Walk-through of a minibinder designed against a SlmA-like C-terminal domain

The target is the tetracyclin repressor SlmA-like C-terminal domain-containing protein from Acidobacteriota; the chain shown may be one domain of it. The binder is a minibinder of 90 residues.

Target sequence: MDEVADAVELVCKEQKGETLRRMATALVTAYLQTKMRDARTSVALYSISSDVDGAKIVQQIGTRMNKAIVRMLATSCEPLMTDPQLVASMLQGAMAGIGRRLVESDAAGEQFDVFREELVFVACAYLEACSARLPVQEDVIRKDAAKSLRRAARA
Starting binder sequence: MSLSKEQKREYAKNVWEEVLEIGKEEGEENLPKSRAVKNLFRNFKLFAKQGTDEDFKESMEILVEVYDELKKKGKFKKVSLKEFLKLLED

A model of the two together, with the target as the first chain:
Amino acid sequence: MDEVADAVELVCKEQKGETLRRMATALVTAYLQTKMRDARTSVALYSISSDVDGAKIVQQIGTRMNKAIVRMLATSCEPLMTDPQLVASMLQGAMAGIGRRLVESDAAGEQFDVFREELVFVACAYLEACSARLPVQEDVIRKDAAKSLRRAARA
Amino acid sequence: MSLSKEQKREYAKNVWEEVLEIGKEEGEENLPKSRAVKNLFRNFKLFAKQGTDEDFKESMEILVEVYDELKKKGKFKKVSLKEFLKLLED
């Protein structure tokens, strides 16, 4: 059936309230493992993808996953400054791109761990930036600049 | 930077839908004390602060509007809006 969306929904439920790093690691891992396991079914679906129902099913799968990721991110125990909807869209796009690359590769089994680990690294780096991002306020930027100028002037 | 009203509304809906889901597991009466619910409201507040002062006010208004819509549908029988809004005070 829809094993990838089911796996994503389950991991997102399990990761509610966790750190962004744990969320990213669990989400990327569950997505890629299930995507590879479901590869034969995915190929069959694309073989009939001229069917309007097939395109609608792919859209519904994407919507389910997006909603699950958004809700998980919103519960993060670490501050999340960026709109979770935007963050989820970026993560989903990255996972889908890497997942497709792996499914289409002749050497997918050999490359899986390398791409999974690197995608986790990318996701963690992005999420750390989203957590450390300050509100974009003119006064905050000006205060930081004034501090730097005062430090320089003491020398 | 301005936030679109659609962004604010979609996020507010996601917040309350998740609060309802947590309530199914933890019991509605425990929601104001839930760590997960506190995280939800803090992160929504942080999002709202990314915009202008008007964006922040509109975000809070929308958060209340979505609660009222759900209340009218029979949700939130044991916990008042005031109890939830205390989570935004810090």
């Amino acid at each position: 059936m829809d094993e990838v969306a089911d796996a994503v929904e389950l991991v997102c439920k399990e990761q509610k309230g966790e750190t962004l790093r744990r969320m990213a690691t669990a989400l990327v891992t569950a997505y890629l493992q299930t995507k590879m396991r479901d590869a034969r079914t995915s190929v069959a679906l694309y073989s009939i993808s001229s069917d309007v129902d097939g395109a609608k099913i792919v859209q519904q799968i994407g919507t389910r996953m997006n909603k699950a990721i958004v809700r998980m991110l919103a519960t993060s125990c670490e501050p999340l400054m960026t709109d979770p909807q935007l963050v989820a869209s970026m993560l989903q796009g990255a996972m889908a791109g890497i997942g497709r690359r792996l499914v289409e590769s002749d050497a997918a089994g050999e490359q899986f761990d390398v791409f999974r680990e690197e995608l986790v690294f990318v996701a963690c780096a992005y999420l750390e930036a989203c957590s450390a991002r300050l509100p974009v306020q003119e006064d905050v930027i000006r205060k930081d600049a004034a501090k730097s100028l005062r430090r320089a002037a003491r020398a | 930077m301005s936030l679109s009203k659609e962004q604010k509304r979609e996020y507010a809906k996601n917040v309350w839908e998740e609060v309802l889901e947590i309530g199914k597991e933890e019991g509605e009466e425990n929601l104001p004390k839930s760590r997960a619910v506190k995280n939800l409201f803090r992160n929504f507040k942080l999002f709202a602060k990314q915009g202008t002062d008007e964006d922040f006010k509109e975000s809070m208004e929308i958060l209340v509007e979505v609660y009222d819509e759900l209340k009218k549908k029979g949700k939130f029988k044991k916990v008042s809006l005031k109890e939830f809004l205390k989570l935004l005070e810090d």

Every structure and every verdict on binding here is computed; nothing was measured in a laboratory.

The site on the target combines two kinds of surface. One is helical and carries positive charge, with K67 and R71 close to the small residues A74 and T75, and K16 in a loop nearby. The other is the loop from S76 to D83, which offers backbone groups for hydrogen bonding, followed by P84 at the start of a helix. In the starting model, the binder meets this site with two helices. Helix 1 brings Q7, Y11, E17 and E18, and helix 3 brings N39, L40, R42, N43, L46, F47 and Q50. E18 forms salt bridges with the target's K16 and R71, while the side chains of N39, R42 and N43 hydrogen-bond to target backbone.

The first candidate carries the substitution A12->I, in helix 1. Predicted binding is much weaker, and the parent sequence stays as it was. A12 has no steady contact with the target, and with I12 the model no longer settles on a dependable arrangement. The contacts therefore don't explain the loss, though the added bulk may disturb the binder itself.

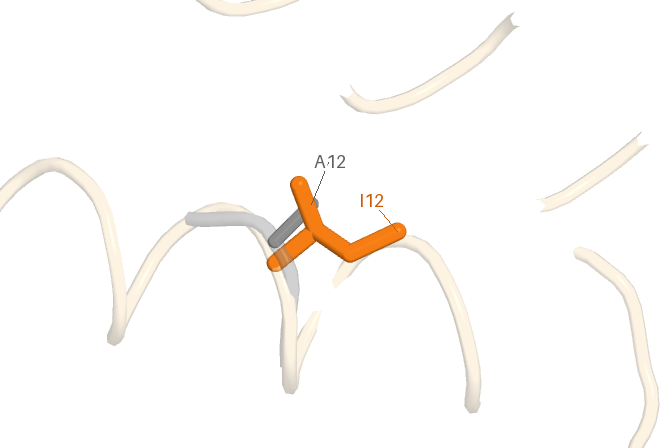
Close-up of A12->I, with the old side chain in gray and the new one in orange; target residues would be blue, but none is close enough to be drawn. Each close-up shows one of several predicted models, with close polar atoms joined by dashes; the text counts only contacts that most of the models share.

Next comes L40->F, in helix 3. This substitution is predicted to impair binding, so L40 stays. L40 rests against the target's A74 and T75; F40 touches V70 and A74 instead, and the whole binder shifts. Y11 and N14 gain contacts with D83, but Q7 loses its hydrogen bond to D83, and E18 loses its salt bridge with K16 and its contact with T75. The larger aromatic ring probably doesn't fit here without displacing its neighbors.

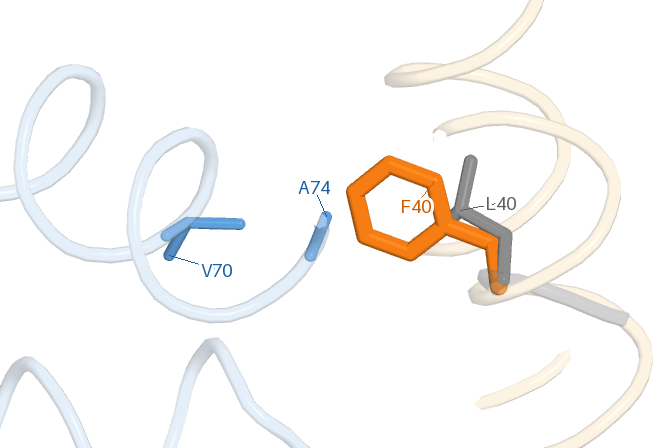
Close-up of L40->F, with target residues V70 and A74.

The next candidate has E10->H, in helix 1. It is predicted to bind far less well than the parent sequence, which is kept. E10 makes only marginal contact with the target's Q85, and H10 gives no reliable placement at all. So slight a contact can't account for so large a loss, and the cause remains open.

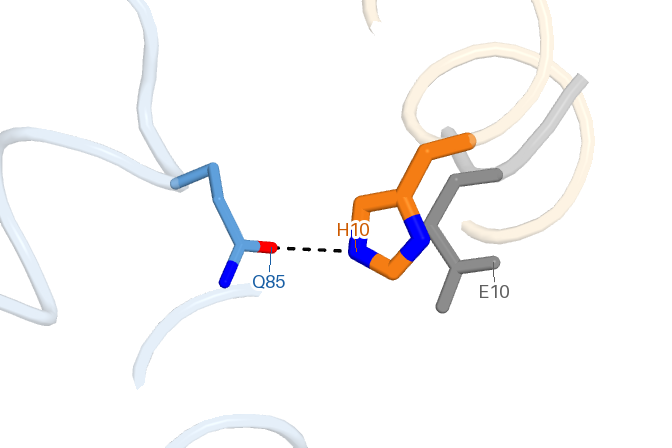
Close-up of E10->H, with target residue Q85.

Y11->F, also in helix 1, removes a single hydroxyl group. The predicted effect is a large loss of binding, and Y11 is retained. Y11 lies against the target's P84, a contact that a phenylalanine ring might be expected to keep, yet the model with F11 finds no trustworthy position. The hydroxyl may matter, but the listed contacts don't show how.

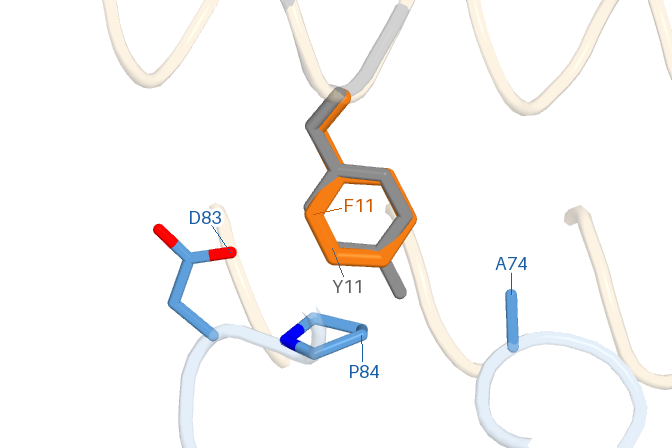
Close-up of Y11->F, with target residues A74, D83 and P84.

Two substitutions come together in the next candidate, E18->D in helix 1 and F47->A in helix 3. Predicted binding drops sharply, and neither is carried forward. E18 pairs with the target's K16 and R71 and touches T75, while F47 packs against D83. Aspartate keeps the charge on a shorter side chain, and alanine gives up the aromatic ring. Either change could plausibly hurt, but the pair can't be separated, and the new model is too uncertain to read contacts from.

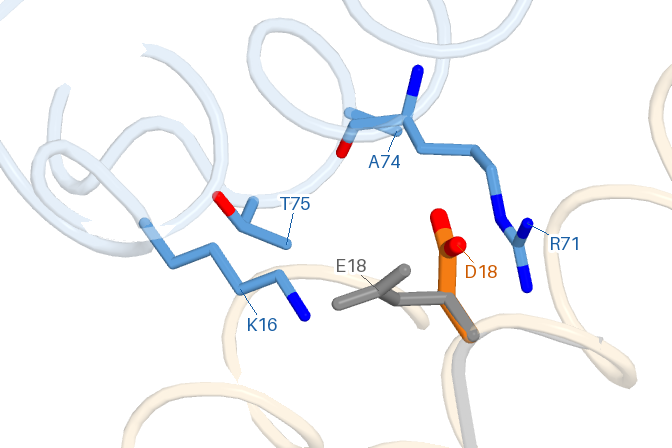
Close-up of E18->D, with target residues K16, R71, A74 and T75.

L40->T returns to helix 3, this time with a smaller, more polar side chain. Predicted binding is weaker, and the parent sequence is unchanged. T40 makes only a faint contact with A74, where L40 covers both A74 and T75. The binder shifts just as it does with F40, and E18 again loses its salt bridge with K16. Threonine probably offers too little nonpolar surface at this spot.

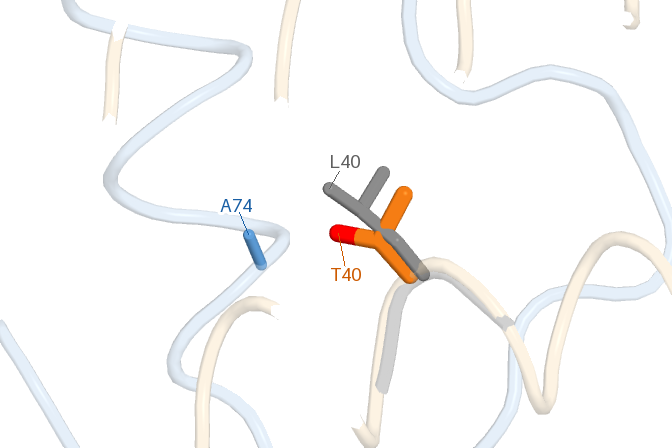
Close-up of L40->T, with target residue A74.

E18->W puts a large aromatic side chain in helix 1 where a charged one was. It is predicted to impair binding severely, so E18 remains. The substitution removes the negative charge that faces K16 and R71, and no dependable arrangement replaces it. Losing that charge beside two positive target residues is a likely reason.

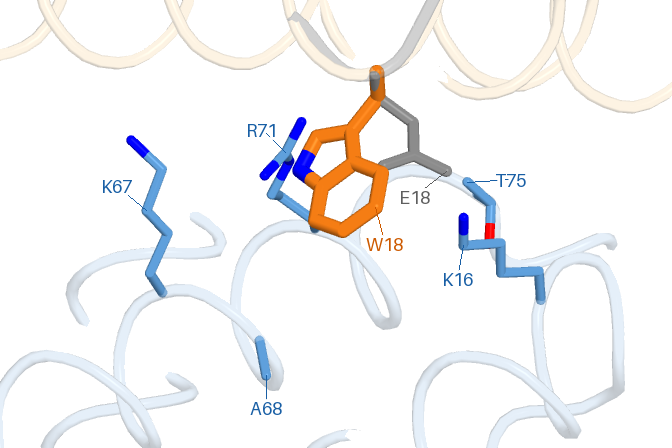
Close-up of E18->W, with target residues K16, K67, A68, R71 and T75.

V37->F, in helix 3, enlarges a nonpolar side chain. This candidate is predicted to improve binding by a wide margin, and F37 becomes part of the parent sequence. Neither V37 nor F37 has a steady contact with the target, so any benefit must be indirect. The binder shifts: L3 now reaches D83, E18 packs on R71 and A36 packs on T75. In exchange, Q7 loses its hydrogen bond to D83, N43 the one to the backbone of L80, and L46 its contact with M81. The contacts alone don't explain so large a gain; the bulkier ring may help to position the helices.

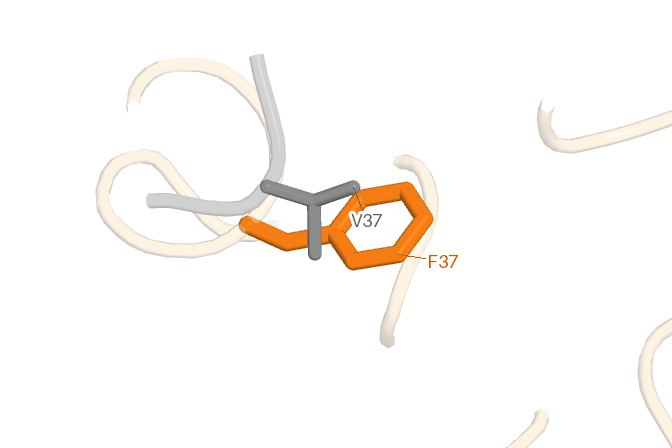
Close-up of V37->F, where no target residue is close enough to be drawn.

With F37 in place, the next candidate tries E18->L. Predicted binding is far weaker, and E18 is kept. L18 still packs on R71, but the salt bridges with K16 and R71 are gone, as are the contacts with K16 and T75. Elsewhere, L3 loses D83, N14 loses V70 and L40 loses T75. A nonpolar side chain can touch this charged patch but can't balance its charge, which probably accounts for much of the loss.

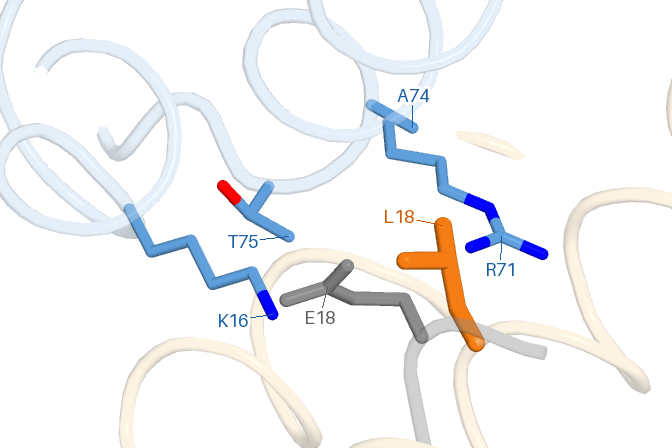
Close-up of E18->L, with target residues K16, R71, A74 and T75.

One turn of thought away, at the neighboring position in helix 1, is E17->Q. Predicted binding is about the same, and the parent sequence keeps E17. E17 forms a salt bridge with the target's K67; Q17, which is neutral, packs on R71 instead. The K67 salt bridge therefore seems to add little, in contrast to the charge at E18.

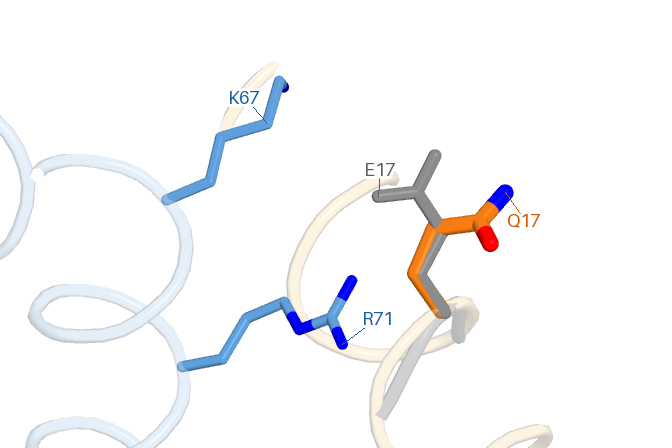
Close-up of E17->Q, with target residues K67 and R71.

Q50->R, in helix 3, adds a positive charge and length. It makes no clear difference to predicted binding, and Q50 stays. Both side chains hydrogen-bond to the backbone of M81 and pack on that residue, so the preserved contacts fit the unchanged result.

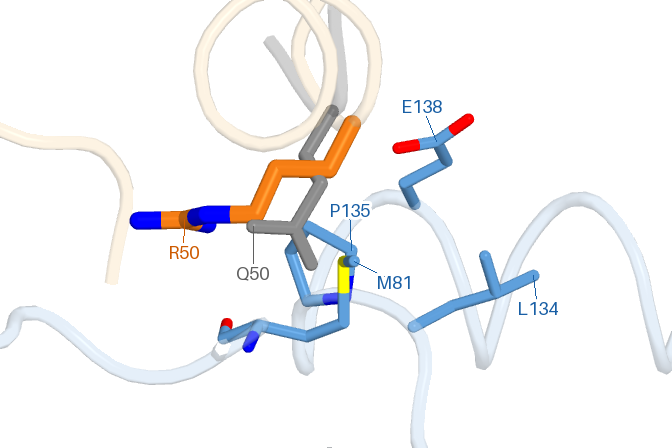
Close-up of Q50->R, with target residues M81, L134, P135 and E138.

F47->Y, in helix 3, adds a hydroxyl to an aromatic ring. The substitution is predicted to weaken binding, and F47 is retained. Both rings pack on the target's M81, T82 and D83, so the contacts don't explain the difference. The added polar group may simply be unwelcome in this packed spot.

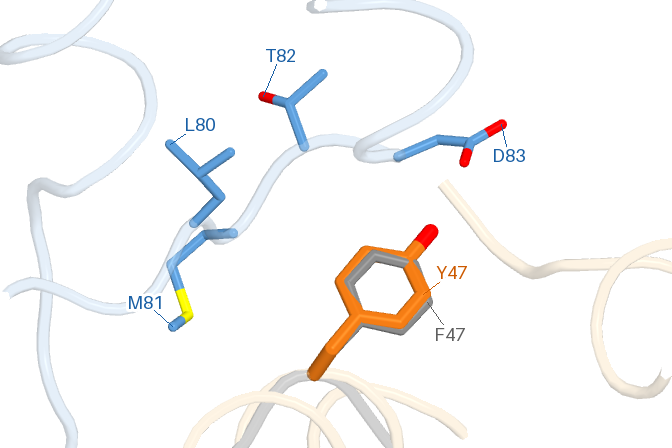
Close-up of F47->Y, with target residues L80, M81, T82 and D83.

N39->Y, in helix 3, trades a small polar side chain for a large aromatic one. Predicted binding is weaker, so N39 stays. N39 hydrogen-bonds to the backbone of T75 and packs on T75 and S76. Y39 spreads over G17, T75, S76 and C77 but loses that hydrogen bond, and as the binder shifts, L40 loses T75. More contact surface apparently doesn't make up for the lost polar interaction.

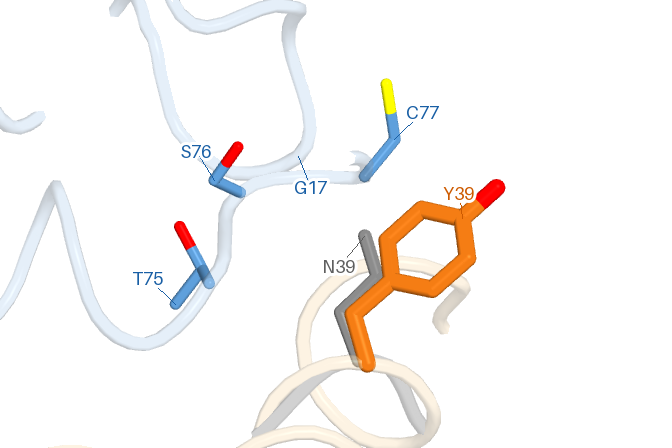
Close-up of N39->Y, with target residues G17, T75, S76 and C77.

The next candidate joins E18->I in helix 1 + N43->K in helix 3. Predicted binding falls steeply, and both are dropped. E18 supplies the salt bridges to K16 and R71; N43 hydrogen-bonds to the backbone of A74 and S76 and packs on P79. With both replaced, the model has no reliable arrangement. Loss of the E18 charge is a plausible contributor, but the share due to N43->K can't be known.

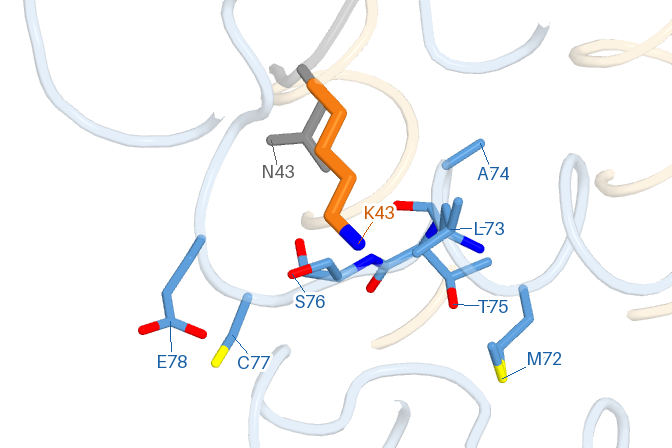
Close-up of N43->K, with target residues M72, L73, A74, T75, S76, C77 and E78.

Another pair follows, S2->K in the loop at the start of the chain + N14->L in helix 1. Predicted binding is stronger, and both substitutions enter the parent sequence. Position 2 has no steady target contact before or after. N14 packs on V70 and hydrogen-bonds to Q85; L14 gives up that bond and packs on V70, R71 and A74. The shift also costs L3 its contact with D83, E17 its salt bridge with K67 and L40 its contact with T75. The wider nonpolar contact of L14 may help, but the two substitutions were not tested apart.

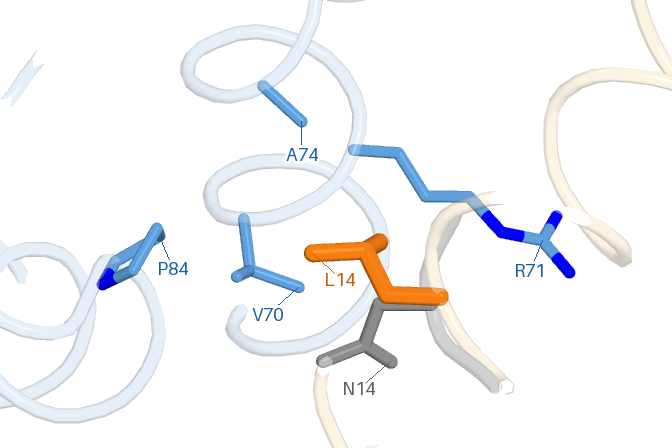
Close-up of N14->L, with target residues V70, R71, A74 and P84.

This last candidate is the best of the series, and it is predicted to bind far better than the starting design. It differs from that design by S2->K, N14->L and V37->F.

Final binder sequence: MKLSKEQKREYAKLVWEEVLEIGKEEGEENLPKSRAFKNLFRNFKLFAKQGTDEDFKESMEILVEVYDELKKKGKFKKVSLKEFLKLLED

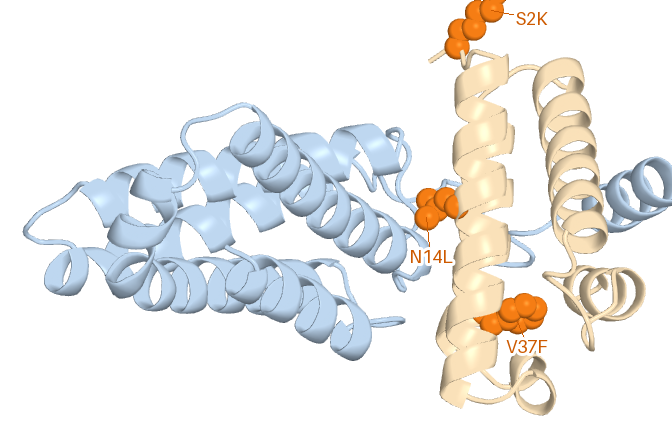
The whole final complex, with the target in pale blue, the binder in pale orange and the side chains that differ from the start as orange spheres.

Taken together, the predictions favor a binder that matches each part of this site with a different kind of side chain. The positive patch at K16 and R71 wants a negative charge, and glutamate at position 18 is the clearest case: tryptophan and leucine each fail there alone, and aspartate and isoleucine fail in pairs. In the final model, E25 also pairs with the target's K13 and K16, though it was never varied. Position 17 is more forgiving.

The small surface around A74 favors a medium-sized nonpolar side chain. Leucine at position 40 outperforms both phenylalanine and threonine, and leucine at 14 fits the same pattern, with the doubt that it arrived alongside S2->K.

The loop from T75 to M81 favors polar side chains that hydrogen-bond to its backbone. N39 does this better than a bulky tyrosine, R42 and N43 appear to do the same without having been tested alone, and at position 50 either glutamine or arginine serves. Beside M81, T82 and D83, phenylalanine at 47 is preferred over tyrosine, whereas at position 11, near P84, tyrosine is preferred over phenylalanine.

What to avoid is removing the charge at 18, or trading a backbone hydrogen bond for sheer bulk. Positions 10, 12 and 37 add a caution: residues with little or no target contact can still change the prediction greatly, for worse or for better.